# A nanobody interface on a Propionibacterium HTH-like domain

The target was an HTH-like (helix-turn-helix-like) domain from Propionibacterium. Its site was largely helical, with charged side chains surrounding a small hydrophobic patch beside a loop.

Target sequence: MSVRYRCIHREEGNYPVRSMCRWAKVSKSGYYAWRNWSKSSIAERREDLTAIIVKFFDESEQTYGYRPYGYRRIHAELTRSGIKASRDMVRKIMAAEGLVA

Starting nanobody sequence: QVQLQESGGGLVQAGGSLRLSCKASGITSNDYIMTWYRQAPGKERELVALIYREHVYYTVDSVKGRFTISRDNVQNTVYLEMNNLKPEDTAVYYCNAYLTSERGNYWGQGTQVTVSS

Structure prediction before any mutation:
């Protein structure tokens, strides 16, 4: 079932969703429910990672009165904590949130 | 006013189990990050487990498979289920709540866990 949904999603913009659902023998309502769930999960995880990065940044600033950690130090803290995120992703999130070392 | 109250610590034999609780009061939403830390004598404080919303984002390798963090959003309580306890798990355990909307960091007083052989 999910393989069929991924195929439909890939071809959005090329063919009408209704037609593709008919060809793949899945309901249109089932496809949109799958798509909406997937988008929500991805957005939720990004928001969660962002909140965790902000927490670690605030703790670095408040704990010792020292200059806040830059993205390399925050990424190191996330890695030590076992939280998976690339260094580039951490840098982009911190820039988007205005967290300046 | 946010307050965290830890409970469930104590003395337990190796191989035993404990459940720590951290009840948060003065919080009106579920939008906070909950973390368990521990500190053994003479050692740096260690992050043990982290939960945000319905997702566990971290559990330290030394306790993986033995400790489970969970939360009850109705009771505003976070738990740490500790199984197959070992003497090296002996520490003061602290809960921490980070409120994302106000960017406020709150700590409990700590609860002692002592694991005897």
């Amino acid at each position: 079932m999910s393989v069929r949904y991924r195929c439909i999603h890939r071809e959005e913009g090329n063919y009408p969703v209704r037609s593709m659902c008919r060809w793949a023998k899945v309901s249109k309502s089932g496809y949109y429910a799958w798509r909406n769930w997937s988008k929500s999960s991805i957005a939720e995880r990004r928001e969660d990672l962002t909140a965790i990065i902000v927490k670690f940044f605030d703790e670095s600033e408040q704990t010792y009165g020292y200059r806040p950690y830059g993205y390399r130090r925050i990424h190191a803290e996330l890695t030590r904590s076992g939280i998976k995120a690339s260094r580039d992703m951490v840098r982009k999130i911190m820039a988007a949130e205005g967290l300046v070392a | 006013q946010v307050q965290l109250q830890e409970s469930g610590g104590g003395l337990v034999q190796a191989g035993g189990s404990l459940r720590l609780s951290c009840k948060a009061s003065g919080i009106t939403s579920n939008d906070y990050i909950m973390t368990w830390y521990r500190q053994a004598p003479g050692k740096e404080r260690e992050l043990v487990a982290l939960i945000y919303r319905e997702h566990v984002y971290y559990t330290v390798d030394s306790v993986k498979g033995r400790f489970t963090i969970s939360r009850d959003n109705v009771q505003n309580t976070v738990y740490l289920e500790m199984n197959n306890l070992k003497p090296e798990d002996t520490a003061v355990y602290y809960c921490n709540a980070y409120l994302t909307s106000e960017r406020g960091n709150y700590w409990g007083q700590g609860t002692q866990v002592t694991v005897s052989s």

All structures and binding changes were computed, not measured, and reflect how a structure prediction model judged each variant's interface. Residues are numbered sequentially along each chain, without an antibody numbering scheme.

In the starting design, binder I33 and L50 lay against target I52. From CDR2, R53 formed salt bridges with target E47 and D48, while Y98 and R103 of CDR3 converged on target D58. Each round introduced mutations into the best design so far, called the baseline, and was compared with it.

## CDR2 and the central helix

Round 1 changed L to P at position 50 and R to N at position 53, and the modelled interface deteriorated. Binder P50 only grazed target I52, where leucine had packed, and N53 lost both salt bridges to target E47 and D48. Either loss could have contributed, as could the backbone restraint imposed by proline.

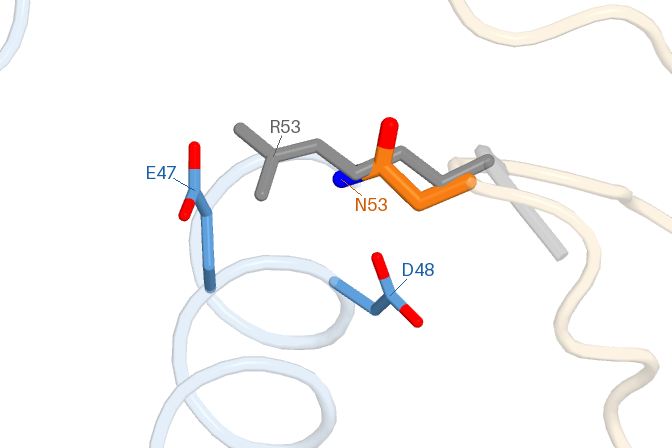
R to N at position 53 near target E47 and D48 (blue), with the old side chain (gray) overlaid on the pose of the new one (orange). Dashes in these pictures mark polar contacts in a single prediction; the discussion ignores those that don't recur across predictions.

Round 2, Y to E at position 58, was predicted to strengthen binding and became the baseline. The tyrosine had rested on target S81 and G82, which the glutamate hardly reached. The nanobody shifted, so that its framework Y37 hydrogen-bonded to target K55 and E59 and its L47 met target S81, although its R103 lost packing against target D58. The benefit probably came from this repositioning.

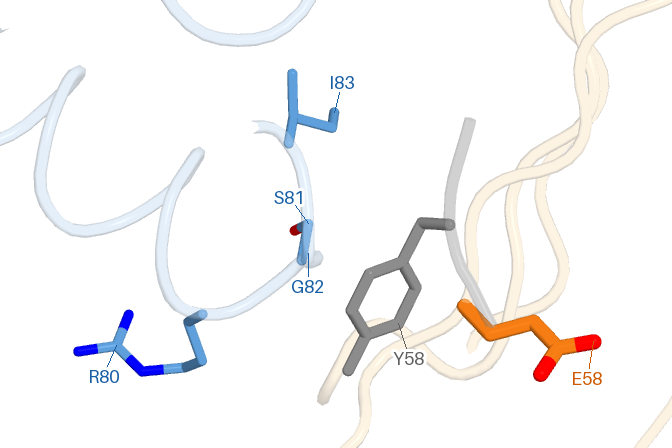
Y to E at position 58, beside target R80, S81, G82 and I83.

In round 3, I to E at position 33 and N to L at position 105 weakened predicted binding. Binder E33 kept the isoleucine's contacts with target A51, I52 and K55, but placed a charge against partly nonpolar surface, a plausible cost. Binder L105 exchanged a hydrogen bond to target Q62 for packing against that residue and E59. Binder N96 also lost its hydrogen bond to target K55.

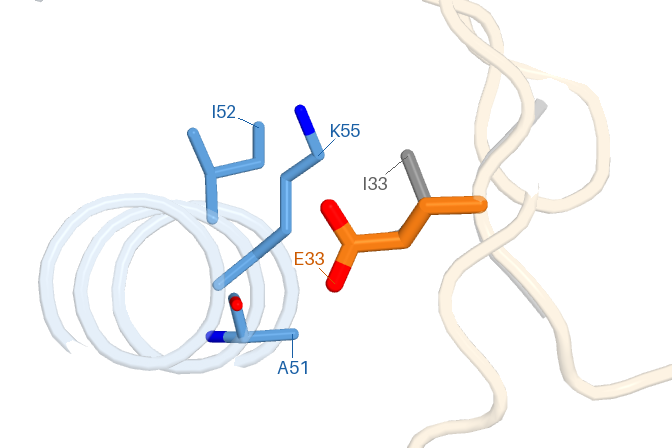
I to E at position 33, with target A51, I52 and K55.

Round 4 combined R to K at position 53 with H to N at position 55. The modelled interface was essentially unchanged, and the baseline stayed. Binder K53 retained the salt bridge to target D48 but not to E47, while N55 reproduced the histidine's hydrogen bond to target D48. The bridge to E47 thus appeared dispensable.

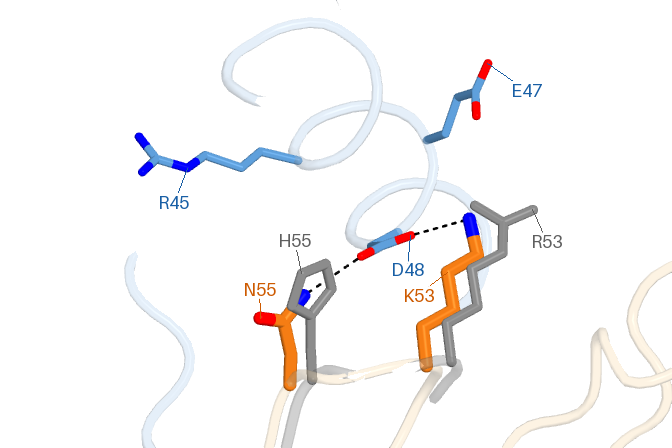
R to K at position 53 and H to N at position 55, near target R45, E47 and D48.

## The CDR loops along the helix face

With R to N at position 103 in round 5, the modelled interface deteriorated. Arginine had lain across target V54 and formed a salt bridge with D58, whereas the shorter, neutral asparagine scarcely reached either. Hydrogen bonds from binder Y37 to target E59 and from binder N105 to target Q62 also disappeared. This single mutation suggested that reach, positive charge or both mattered here.

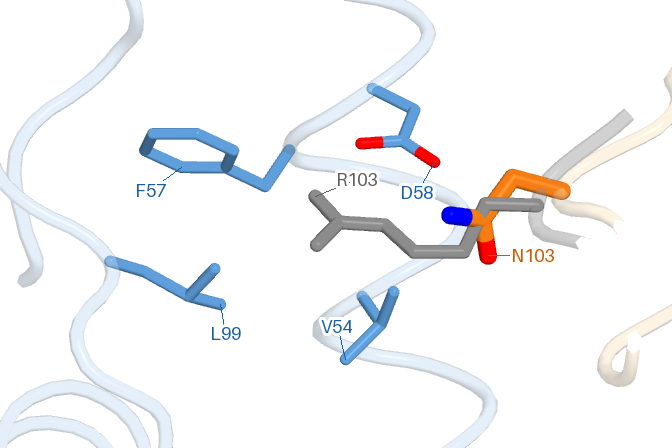
R to N at position 103, with target V54, F57, D58 and L99.

Round 6 introduced I to N at position 33 and Y to T at position 52, which together were predicted to weaken binding. Binder N33 kept only marginal contact with target A51 and I52. Binder T52 hydrogen-bonded to target D48 but no longer covered A51. The pose moved, and binder R53 lost its bridge to target D48. The smaller polar side chains may have left the helix poorly covered.

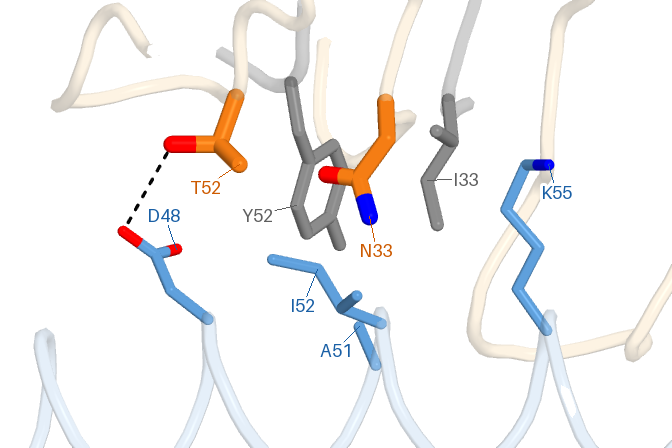
I to N at position 33 and Y to T at position 52, with target D48, A51, I52 and K55.

Round 7 changed Y to R at position 57 and N to S at position 105. The modelled interface improved, and both were carried forward. Binder Y57 had packed against target I52 and I83, and N105 had bonded to target Q62, yet neither replacement held a stable contact. The nanobody settled differently, bringing its L50 onto target F56 and its V56 onto target I52. The gain therefore seemed indirect and could not be assigned to either mutation.

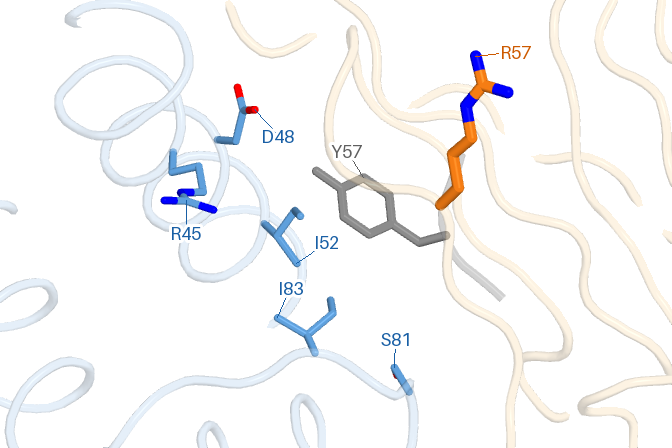
Y to R at position 57, with target D48, I52, S81 and I83.

In round 8, D to N at position 31 and R to N at position 53 left predicted binding about the same and were not adopted. Position 31 had no persistent target contact in either form. Binder N53 replaced the salt bridges with a hydrogen bond to target D48, suggesting that a neutral donor could suffice. This pointed toward the proline as the problem in round 1, although the baseline had since changed.

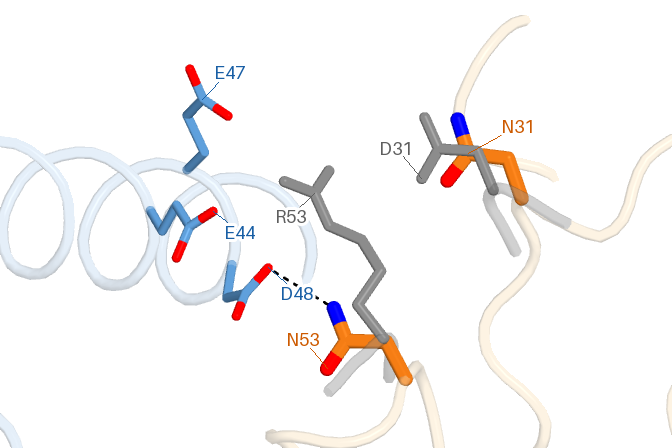
D to N at position 31 and R to N at position 53, with target E44, E47 and D48.

Round 9 paired V to L at position 56 with Y to S at position 98, and the modelled interface deteriorated. Binder L56 remained on target I52 and also reached D48. Binder S98 hydrogen-bonded to target K55 but gave up the tyrosine's packing and hydrogen bond at target D58, perhaps the more costly change. Binder Y37 also lost its bond to target K55, and binder L50 left target F56.

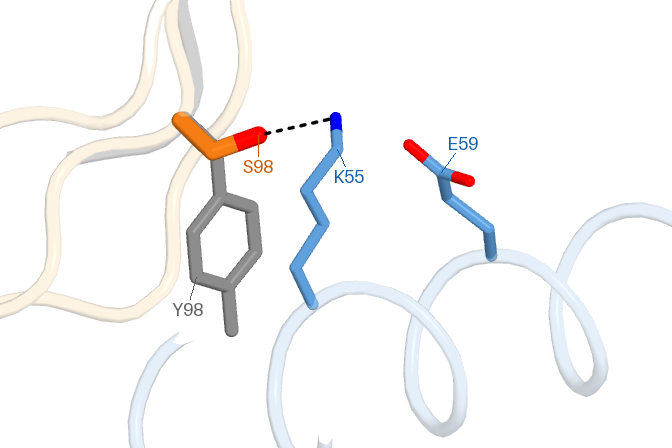
Y to S at position 98 near target K55 and E59, with the old binder overlaid on the new pose.

## The acidic cluster and the hydrophobic patch

Round 10, H to K at position 55 and T to L at position 100, strengthened predicted binding and supplied the next baseline. The histidine had only skimmed target E44 and D48, whereas binder K55 packed against target E44 and formed a salt bridge with it. Binder L100 made fuller contact with target A51 than threonine had, and binder R53 gained a hydrogen bond to the backbone of target E44. Both longer side chains suited their partners, one acidic and one nonpolar, but their contributions were not separated.

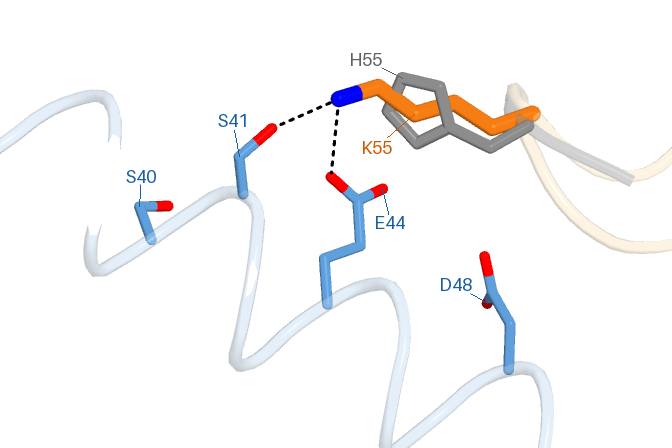
H to K at position 55, with target S40, S41, E44 and D48.

After L to G at position 50 and R to Y at position 53 in round 11, the modelled interface deteriorated sharply. Glycine, lacking a side chain, abandoned target I52 and F56. Binder Y53 leaned on target D48 without the arginine's salt bridges or backbone hydrogen bond. The pose shifted, and binder K55 parted from target E44, so hydrophobic and charged contacts were lost together.

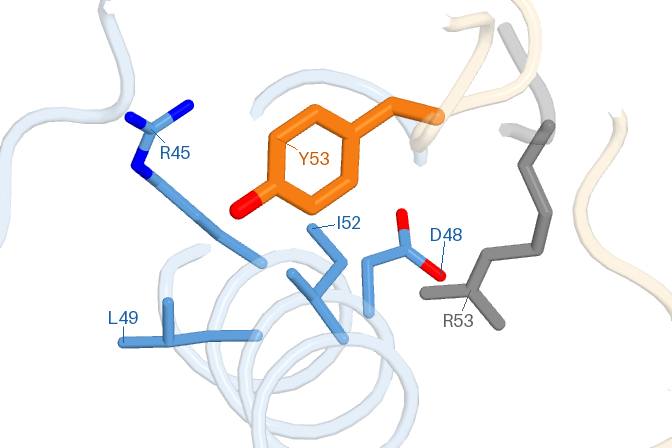
R to Y at position 53 near target R45, D48, L49 and I52, with the old binder overlaid on the new pose.

## CDR3 and CDR2 across the site

Round 12 changed S to A at position 105, with no appreciable effect on predicted binding. Serine had merely brushed target E59, and alanine made no lasting contact, so the hydroxyl apparently contributed little. The baseline kept serine.

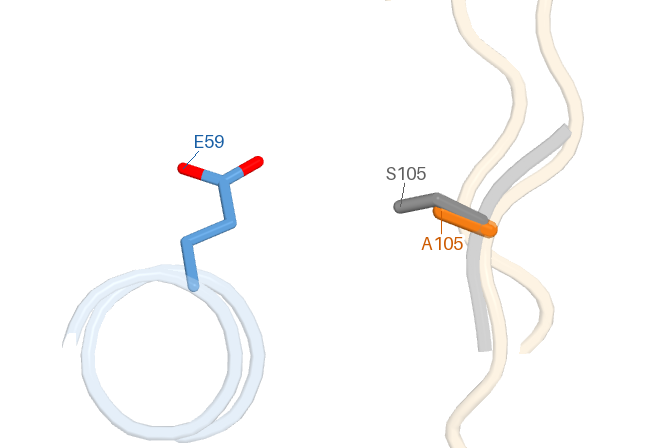
S to A at position 105, near target E59.

In round 13, Y to R at position 98 was predicted to weaken binding greatly. Tyrosine had packed against target K55 and D58 while hydrogen-bonding to D58. The variant could not be placed reliably on the target, so its contacts offered no explanation. A nearby acidic residue was evidently not enough to make arginine suitable.

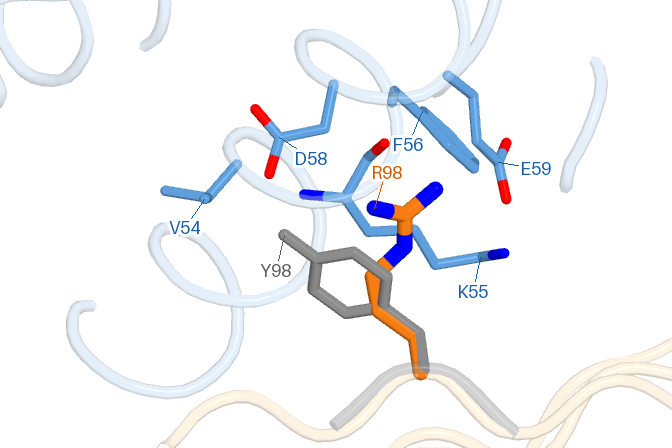
Y to R at position 98 near target V54, K55, D58 and E59, with the variant overlaid on the earlier pose.

Round 14 combined L to N at position 50 with T to H at position 59, and the modelled interface deteriorated markedly. Binder N50 lost target F56 and kept only a glancing contact with I52. Binder H59 packed against target I83, whereas threonine had lightly touched S81 and G82. New contacts, including a salt bridge from binder E44 to target R80, did not compensate. As with proline and glycine, lost hydrophobic packing at position 50 was a likely cause.

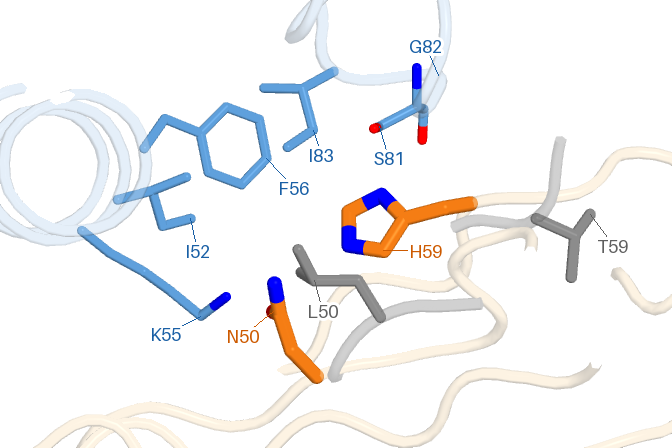
L to N at position 50 and T to H at position 59, with target I52, F56, S81, G82 and I83.

Round 15 made R to D at position 53 and Y to F at position 98, and predicted binding fell steeply. Binder D53 put a negative charge close to target D48, replacing attraction with probable repulsion. Binder F98 preserved ring packing but lacked the hydroxyl that had bonded to target D58. The value of that hydroxyl alone remained unresolved.

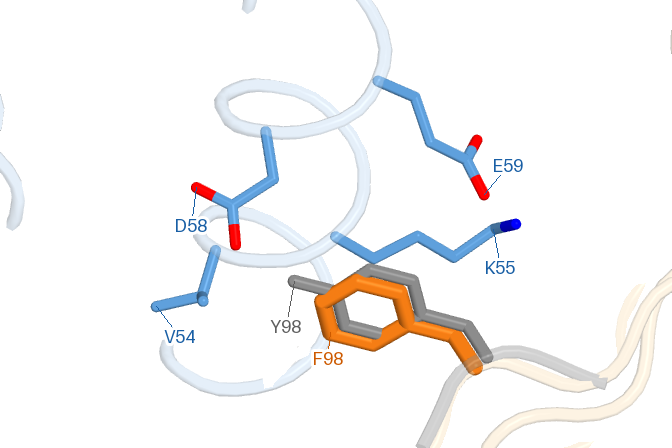
Y to F at position 98, with target V54, K55, D58 and E59.

With Y to D at position 98 in round 16, the modelled interface deteriorated severely. The aspartate contacted target M89 and formed a salt bridge with K92, in place of the tyrosine's contacts with target K55 and D58. Binder L50 also lost target F56. A short acidic side chain probably could neither replace the ring nor sit comfortably beside target D58.

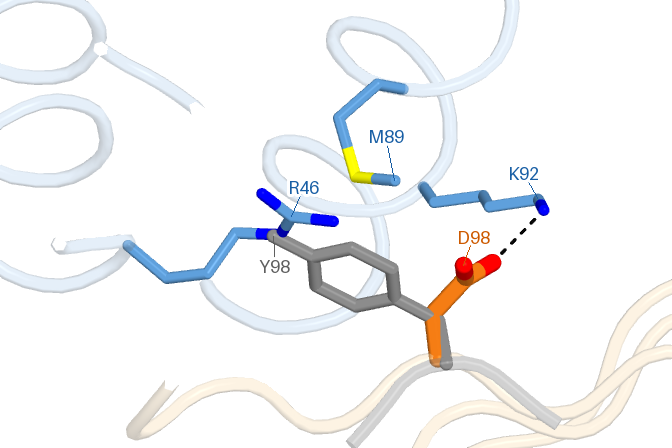
Y to D at position 98 near target R46, M89 and K92, with the old binder overlaid on the new pose.

Round 17 changed R to E at position 53 and R to Y at position 103, greatly weakening predicted binding. Binder E53 lost the arginine's polar interactions and only grazed target R6 and D48. Binder Y103 still covered target V54 but could not form the salt bridge to D58. The pair presumably spoiled charge complementarity at both ends of the site.

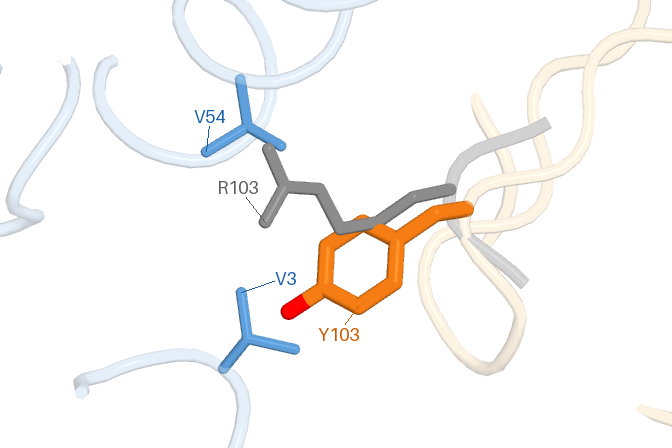
R to Y at position 103 near target V3 and V54, with the old binder overlaid on the new pose.

## The whole interface

The best design was the baseline established in round 10. It carried H to K at position 55, Y to R at position 57, Y to E at position 58, T to L at position 100 and N to S at position 105. Its interface was modelled with confidence, and its predicted binding was far stronger than that of the starting nanobody.

Final sequence: QVQLQESGGGLVQAGGSLRLSCKASGITSNDYIMTWYRQAPGKERELVALIYREKVRETVDSVKGRFTISRDNVQNTVYLEMNNLKPEDTAVYYCNAYLLSERGSYWGQGTQVTVSS

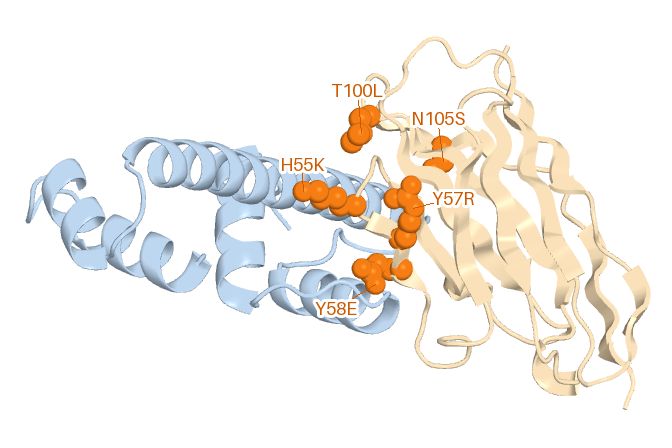
The final complex, with the target in pale blue, the binder in pale orange and the mutated side chains as orange spheres.

At the centre of the site, the predictions favored hydrophobic binder residues: I33, L47, L50, V56 and L100 together covered target A51, I52 and F56. Designs with polar residues at position 33, or with P, G or N at position 50, fared worse, though each carried a second mutation. The original tyrosines at positions 57 and 58 were not needed, and their replacement accompanied favorable shifts in pose.

Around target K55, D58 and E59, the predictions favored binder Y98 and a long, positive R103, both supported by single mutations, alongside hydrogen bonds from binder Y37 and N96. Toward target E44, E47 and D48, they favored basic or hydrogen-donating side chains, with K at binder position 55 and R at position 53, where K and N were also tolerated in some pairings. They argued against acidic residues at binder positions 53 and 98, removing the ring at position 98, and giving up central packing for new peripheral contacts.